The target is a substrate-binding family protein from Burkholderiales.

Target sequence: MVFLAITPEGLPQTLSAAEKTGQPVWCGSNAISQEAFSAMTGSGLSRFDYALHPQDADTLAGALYTIAQHHPASIVWLETAPAADD

Starting nanobody, numbered sequentially along the chain: QVQLVESGGGSVQPGESLRLSCQASGRISNILVMAWYRQAPGKQRELVARIYMNGRAKYGDSAWGRFTISRDNTRNTVYLQMTSLNVEDTAVYYCNGVFLDEGEDVDIDPYWGRGTQVTVSS

Co-folded model of the target and the binder:
């Protein structure tokens, strides 16, 4: 199982959920700054160099493809935020 | 905004011990990691110890079994217990943390303290 976090609000919760089993966590660039990510070395967190948005299906598909290359046959649990209705 | 304040530095003789403290204050909802770094004169800043959300710790080469990092979640405080100090441990020690900052913008950013001096001399 692999977790994918999208937002800064969701990342700590995703990390907490993954910590007990040592599951990998991936996130978009908008979930954590590069400087903060560098301080997270050894946490099991991986960071894309691009932002992830729930409404951007092409970018999410690319992220999921990359995760599948690193974690074949793993189920990915995607963080979902409530959709912004505007 | 988050502030980190170090304390517990001072002058000691080789072989002695010190305990450093770093207290985080501000609008903090989650602490992702806290760490101690140090910088000796003329050297680059280096990791001493890091503690993660689950309490797991990782140590830099300079700490090699002499230092212990710990955290008090109820007081948002991280400690560095230093034992068997030697002259090469003389440096300014900096607290660093990565927090979910619940200010006007919700962000995950790093924060640094101003540092506390540790001097080991005979």
């Amino acid at each position: 199982m692999v977790f994918l976090a999208i937002t800064p609000e969701g990342l700590p919760q995703t990390l907490s959920a993954a910590e007990k089993t040592g599951q990998p966590v991936w996130c978009g660039s908008n979930a954590i700054s590069q400087e903060a990510f560098s301080a997270m070395t050894g946490s099991g967190l991986s960071r894309f160099d691009y932002a992830l948005h729930p409404q951007d299906a092409d970018t999410l598909a690319g992220a999921l493809y990359t995760i599948a290359q690193h974690h074949p046959a793993s189920i990915v649990w995607l963080e979902t935020a409530p959709a912004a209705d505007d | 905004q988050v502030q980190l304040v170090e304390s517990g530095g001072g002058s000691v003789q080789p072989g002695e011990s010190l305990r450093l403290s770093c207290q985080a204050s501000g609008r903090i909802s989650n602490i992702l990691v806290m760490a101690w770094y140090r910088q000796a004169p003329g050297k680059q800043r280096e990791l001493v110890a890091r503690i993660y959300m689950n309490g797991r710790a990782k140590y830099g080469d300079s700490a090699w079994g002499r230092f212990t990092i710990s955290r008090d979640n109820t007081r948002n405080t991280v400690y560095l217990q230093m034992t068997s100090l030697n002259v090469e441990d003389t440096a300014v020690y900096y607290c660093n943390g990565v927090f979910l900052d619940e200010g006007e913008d919700v962000d995950i950013d790093p924060y640094w303290g101003r540092g506390t001096q540790v001097t080991v001399s005979s």

Every structure and every effect on binding described here is computed rather than measured.

What does Tyr52Phe do in the nanobody's CDR2?

Prediction: It is tolerated, ranking about level with the starting design, which remains the reference (the best design so far). Without its hydroxyl, the ring loses a hydrogen bond to the backbone of target Thr41. It still lies along the target's Thr41–Ser43 loop and now reaches Met40, so the hydroxyl looks dispensable.

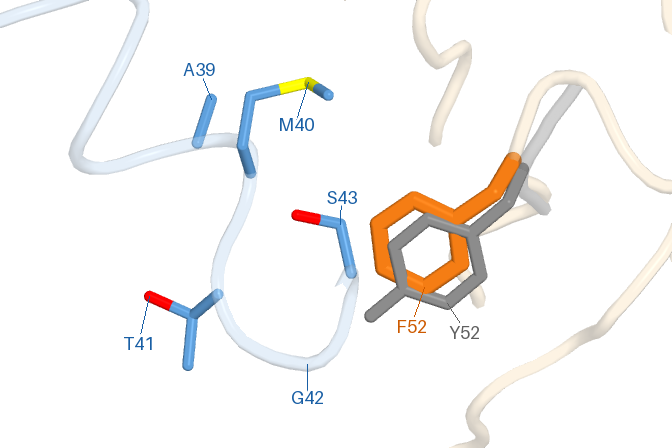
Tyr52Phe beside target Ala39 to Ser43, with the old side chain gray, the new one orange and target residues blue. These views use one predicted model apiece and draw its polar contacts as dashes; a bond that most other predictions lack is treated as absent in the text.

How does Leu32Phe/Asn54Trp/Asn96Gln/Leu100Phe fare?

Prediction: It is severely damaging, and no reliable binding pose emerges. In the reference, nanobody Leu32 nestles against target Pro12, Leu15 and Met40, Asn54 meets Glu19, and Leu100 covers Pro8 and Pro12. Aromatic rings at all these sites may be too bulky, though no single mutation can be blamed.

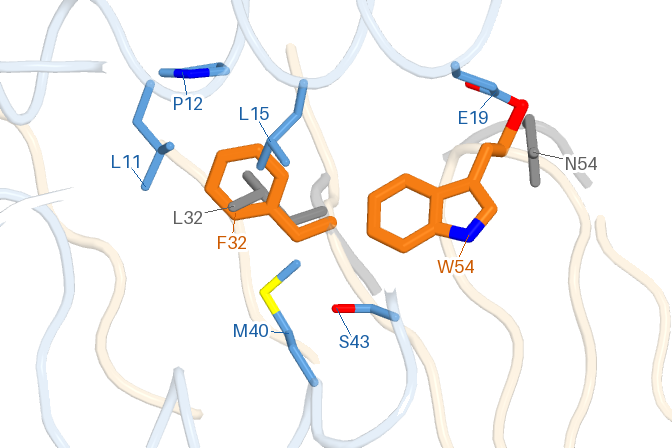
Leu32Phe and Asn54Trp near target Pro12, Leu15, Glu19 and Met40.

What about Asn54Ser alone?

Prediction: The score is essentially unchanged, and the reference stays. The asparagine simply rested against target Glu19, whereas serine hydrogen-bonds to it through both side chain and backbone. A hydroxyl suits a carboxylate, but the extra bonding brings no clear gain here.

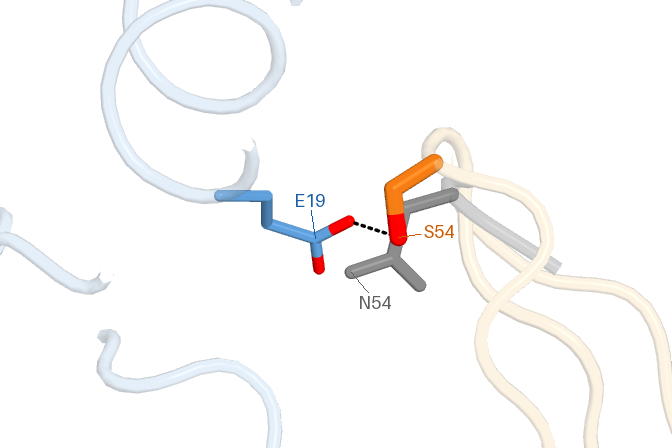
Asn54Ser with target Glu19.

What happens with Arg56Ser/Val106Asp?

Prediction: This pair binds worse in the model. Nanobody Arg56 hydrogen-bonded to the backbone of target Gly42, while the shorter serine makes no lasting contact. In CDR3, Val106 lay against target Glu9, and aspartate brings a like charge beside it. Either the lost bond or the repulsion could explain the drop.

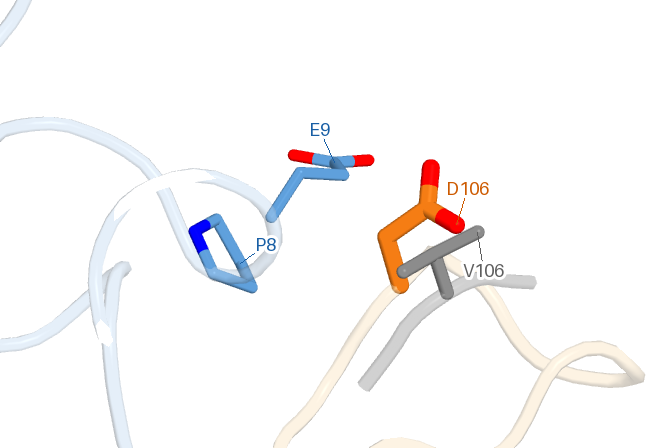
Val106Asp beside target Pro8 and Glu9.

Where does Val33Leu/Asn54Ser/Ala57Ile/Asp105Pro land?

Prediction: It scores far below the reference, with no trustworthy placement on the target. Asn54Ser was tolerated alone, which points toward the other mutations. Leucine may crowd target Met40, which nanobody Val33 touched. Positions 57 and 105 had no stable target contact, but could affect loop shape.

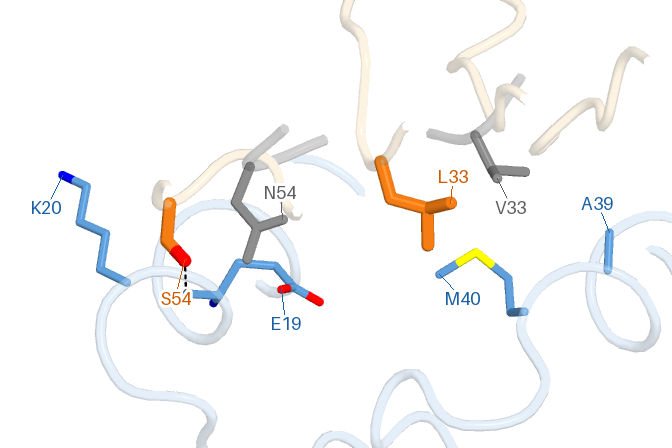
Asn54Ser and Val33Leu near target Glu19 and Met40.

How does CDR3 respond to Val98Leu/Leu100Tyr?

Prediction: The combination is highly damaging and leaves the pose uncertain. Nanobody Val98 sat against target Ala36 and Met40, and Leu100 against Pro8 and Pro12. Both replacements are larger, and tyrosine adds a polar tip, so they may fit these nonpolar patches poorly.

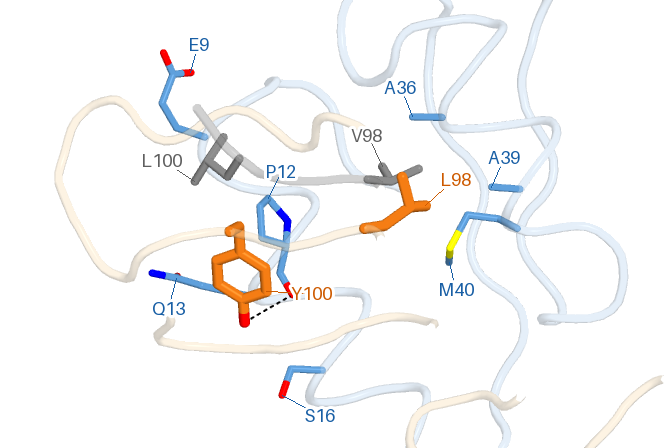
Leu100Tyr and Val98Leu near target Pro12, Ala36 and Met40.

What comes of Asn30Leu/Tyr52Ile/Asp109Glu/Pro110Asp?

Prediction: It is expected to bind much worse, and the model cannot settle on a complex. Isoleucine removes the flat ring that lay along target Thr41–Ser43. Nanobody Pro110 touched target Glu35 and Ala36, so aspartate there could be repelled by the glutamate. Neither explanation is tested separately.

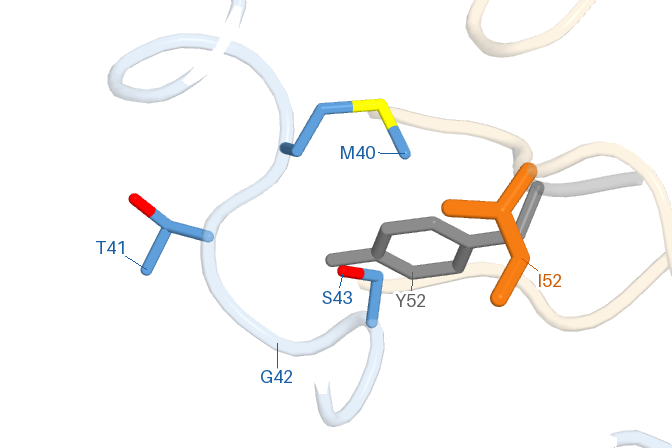
Tyr52Ile, laid onto the earlier design's pose, beside target Met40 to Ser43.

And Tyr52Trp/Arg56Ile/Asn96His/Asp107Gly?

Prediction: This set scores below the reference. Tryptophan touches target Met40 and Ser43 but gives up the tyrosine's contacts with Thr41 and Gly42. Isoleucine loses the arginine's hydrogen bond to Gly42, and nanobody Arg50 lets go of Thr41. Positions 96 and 107 remain peripheral, so a looser hold on the target loop is a plausible cause.

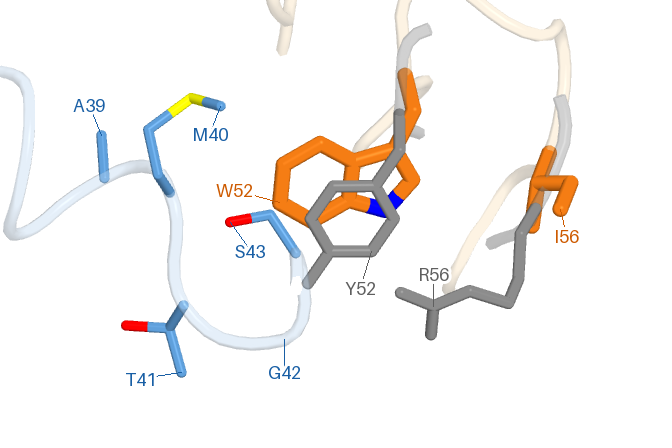
Tyr52Trp and Arg56Ile beside target Ala39 to Ser43.

What is the effect of Asn30Leu/Leu100Phe?

Prediction: The pair is tolerated but does not replace the reference. Leucine at nanobody position 30 only grazes target Pro12, where asparagine made fuller contact. Phenylalanine at 100 keeps Pro12 but loses Pro8. Both mutations appeared in sets that fell sharply, so they probably do not explain those falls by themselves.

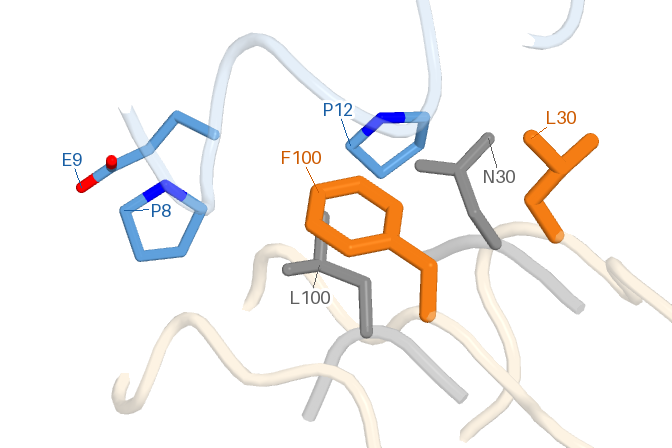
Leu100Phe and Asn30Leu near target Pro8, Glu9 and Pro12.

How does Arg50Val/Val98Ile compare?

Prediction: It falls far below the reference and yields no convincing pose. Nanobody Arg50 hydrogen-bonded to the backbone of target Ala39 and Thr41, which a valine side chain cannot do. Isoleucine also adds bulk where Val98 met target Ala36 and Met40. Either change could be responsible.

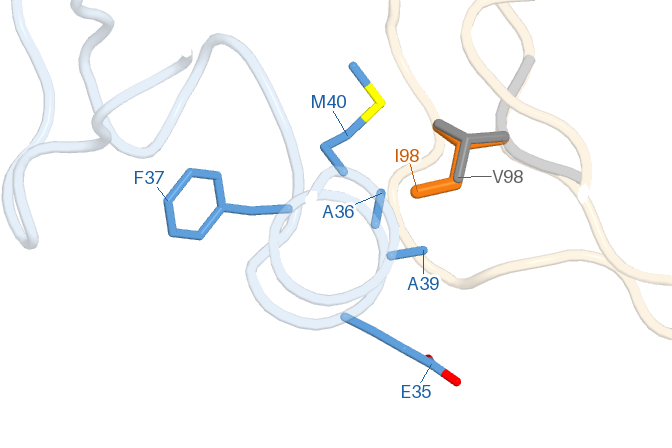
Val98Ile, laid onto the earlier design's pose, near target Ala36, Ala39 and Met40.

What does Pro110Ala do in CDR3?

Prediction: It is advantageous and becomes the new reference. Alanine keeps the proline's contacts with target Glu35 and Ala36. Nanobody Val33 now reaches target Ala39, and Asp109 hydrogen-bonds to target Ser33, though it also sits near the like charge of Glu35. Removing the rigid ring may let CDR3 settle more comfortably against this helix.

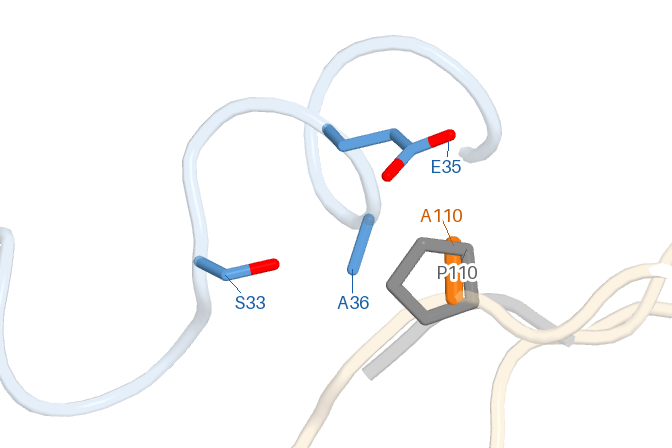
Pro110Ala with target Ser33, Glu35 and Ala36.

On that background, what about Leu100His/Asp109Tyr?

Prediction: The pair is strongly damaging, with no dependable binding arrangement. Histidine puts a polar ring where leucine covered target Pro8 and Pro12. Tyrosine removes the charge near target Glu35, but may be too large to keep the aspartate's hydrogen bond to Ser33.

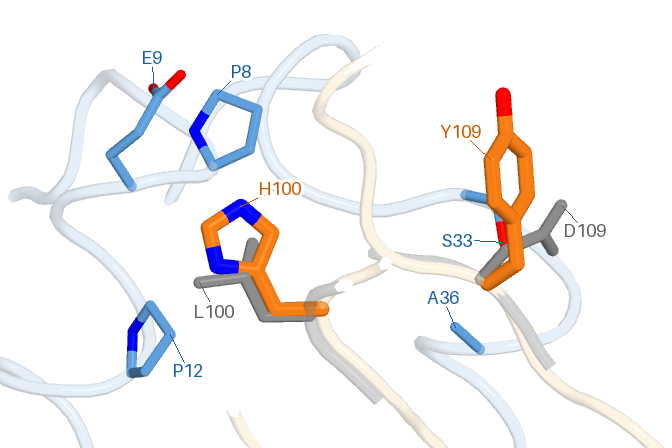
Leu100His and Asp109Tyr near target Pro8, Pro12 and Ser33.

How does Leu32Arg/Leu100Ile/Val106Asp/Asp107Ser turn out?

Prediction: Modelled binding is worse. Arginine forms a salt bridge with target Glu19 and still touches Met40, but abandons the leucine's contacts with Pro12 and Leu15. Isoleucine loses target Pro8, and nanobody Asp106 shifts from Glu9 to Pro12. The salt bridge apparently does not make up for the disturbed nonpolar contacts.

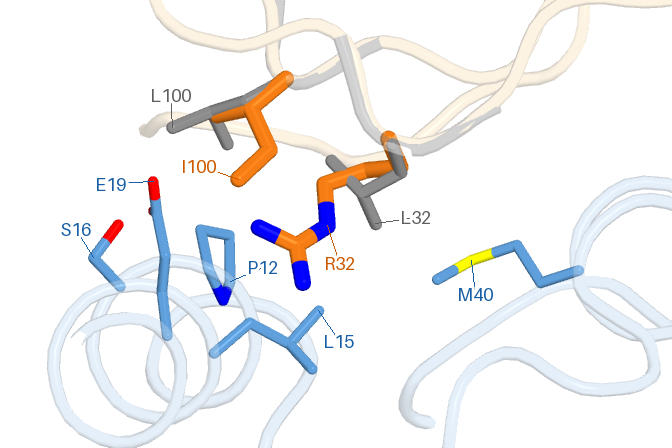
Leu32Arg and Leu100Ile near target Pro12, Leu15, Glu19 and Met40, with the old binder laid onto the new pose.

What does Tyr52Phe do alongside Ala110?

Prediction: It is again neutral, and the reference is unchanged. The ring gives up target Thr41, gains Met40 and keeps Gly42 and Ser43. This supports the idea that the hydroxyl contributes little.

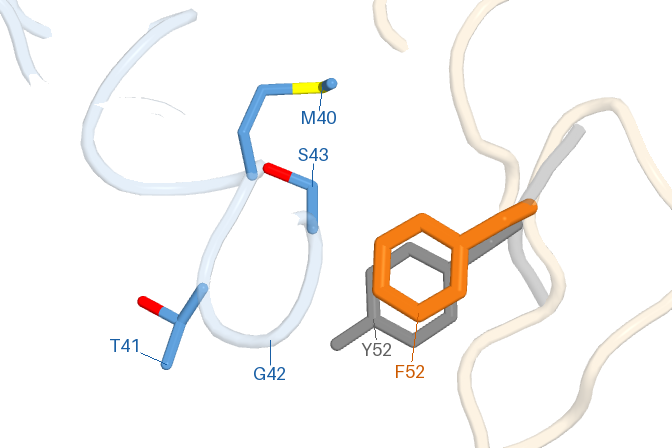
Tyr52Phe beside target Met40 to Ser43.

Where does Leu32Ile/Val98Phe/Leu100Tyr/Asp107Phe rank?

Prediction: It ranks far below the reference, and its position on the target is unresolved. The set reshapes nanobody side chains that covered target Pro8, Pro12, Leu15, Ala36 and Met40. Every enlargement of Val98 so far has accompanied a steep fall, suggesting limited room there, though always alongside other mutations.

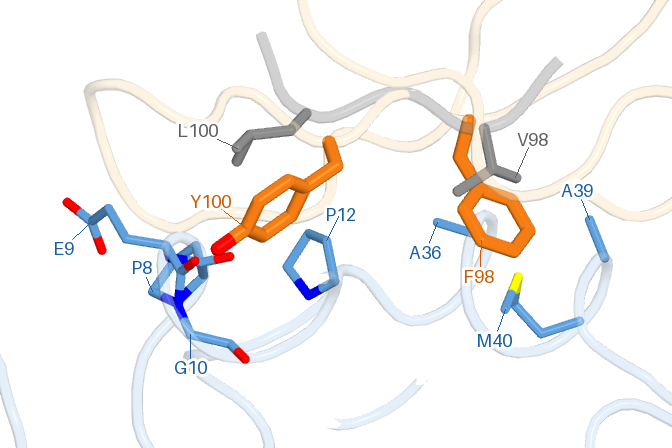
Val98Phe and Leu100Tyr, laid onto the earlier design's pose, near target Pro8, Pro12, Ala36 and Met40.

What follows from Tyr52Phe/Phe99Ile/Asp107His/Asp109Asn?

Prediction: The design scores above the reference and takes its place. Asparagine keeps the hydrogen bond to target Ser33 without the aspartate's negative charge beside Glu35. That is an appealing explanation, although this round does not isolate it. Nanobody Phe52 stays against target Gly42 and Ser43, Ile99 has no persistent target contact, and His107 only brushes Pro8.

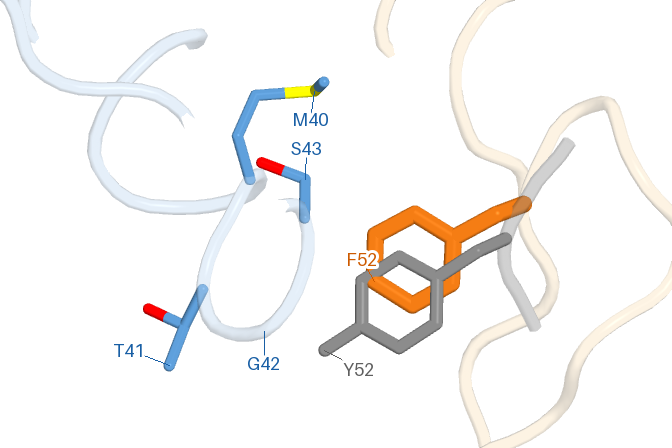
Tyr52Phe with target Met40, Thr41, Gly42 and Ser43.

What happens when Val33Ala/Asn54Ser is added?

Prediction: The pair is advantageous and is carried forward. Alanine largely withdraws from target Met40, which nanobody Phe52 now touches. Serine keeps the hydrogen bond to target Glu19 that asparagine makes in this background. Nanobody Arg56 gains a salt bridge to Glu19, and Met53 reaches target Ser16. The smaller side chains may let CDR2 draw closer, but Asn54Ser was neutral earlier and Val33Ala is untested alone.

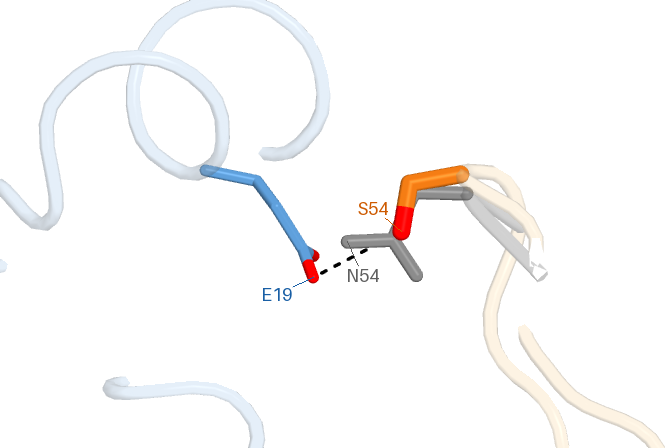
Asn54Ser beside target Glu19.

How does Ile108Thr fare?

Prediction: It is damaging, so isoleucine stays. Nanobody Ile108 contacted target Pro8, Leu11, Pro12 and Ile32, and of these threonine retains only Ile32. It keeps the backbone hydrogen bond to target Ser33 and adds bonds to the backbone of Ala31, while nanobody Asn109 loses its bond to Ser33. Filling this hydrophobic patch seems to matter more than the new polar contacts.

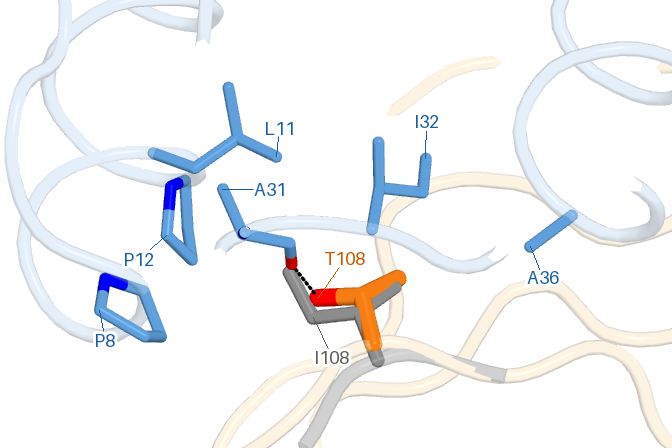
Ile108Thr among target Pro8, Leu11, Pro12, Ala31, Ile32 and Ala36.

The best design overall carries Val33Ala/Tyr52Phe/Asn54Ser/Phe99Ile/Asp107His/Asp109Asn/Pro110Ala. It is predicted to bind far better than the starting nanobody, with moderate confidence in the interface.

Final sequence: QVQLVESGGGSVQPGESLRLSCQASGRISNILAMAWYRQAPGKQRELVARIFMSGRAKYGDSAWGRFTISRDNTRNTVYLQMTSLNVEDTAVYYCNGVILDEGEDVHINAYWGRGTQVTVSS

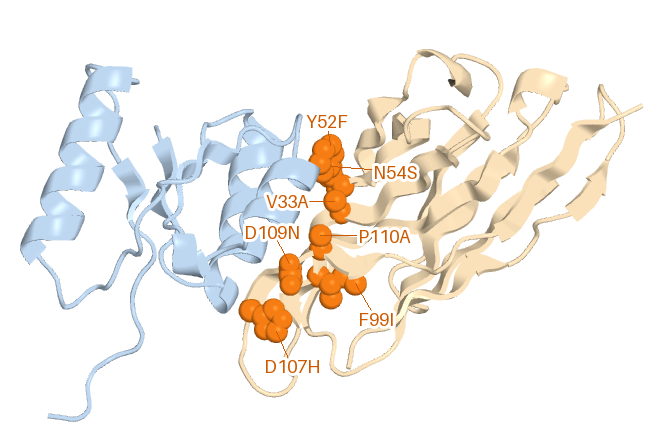
The final complex, with the target pale blue, the binder pale orange and side chains that differ from the start as orange spheres.

For this target, the predictions favor aliphatic side chains over its nonpolar surface. Nanobody Ile108 covers target Pro8, Leu11, Pro12 and Ile32, and is the position with the clearest evidence. Leu32 meets target Leu11, Pro12 and Met40, while the compact Val98 meets Ala36, Ala39 and Met40. Leu100 sits by target Pro8, although phenylalanine was tolerated there.

In CDR2, they favor keeping Arg50 and Arg56 to hydrogen-bond to the backbone of target Ala39 and Gly42, with Arg56 also pairing with Glu19. Position 52 takes phenylalanine or tyrosine, and position 54 a small hydrogen-bond donor facing Glu19. Near target Ser33 and Glu35, alanine is preferred to proline at nanobody position 110, and the best design has a neutral asparagine at 109.

The predictions argue against trading hydrophobic contact for a polar group at position 108. On evidence from combined mutations only, they also discourage enlarging Val98, replacing either arginine, putting a charge at 32, and placing acidic residues beside target Glu9 or Glu35.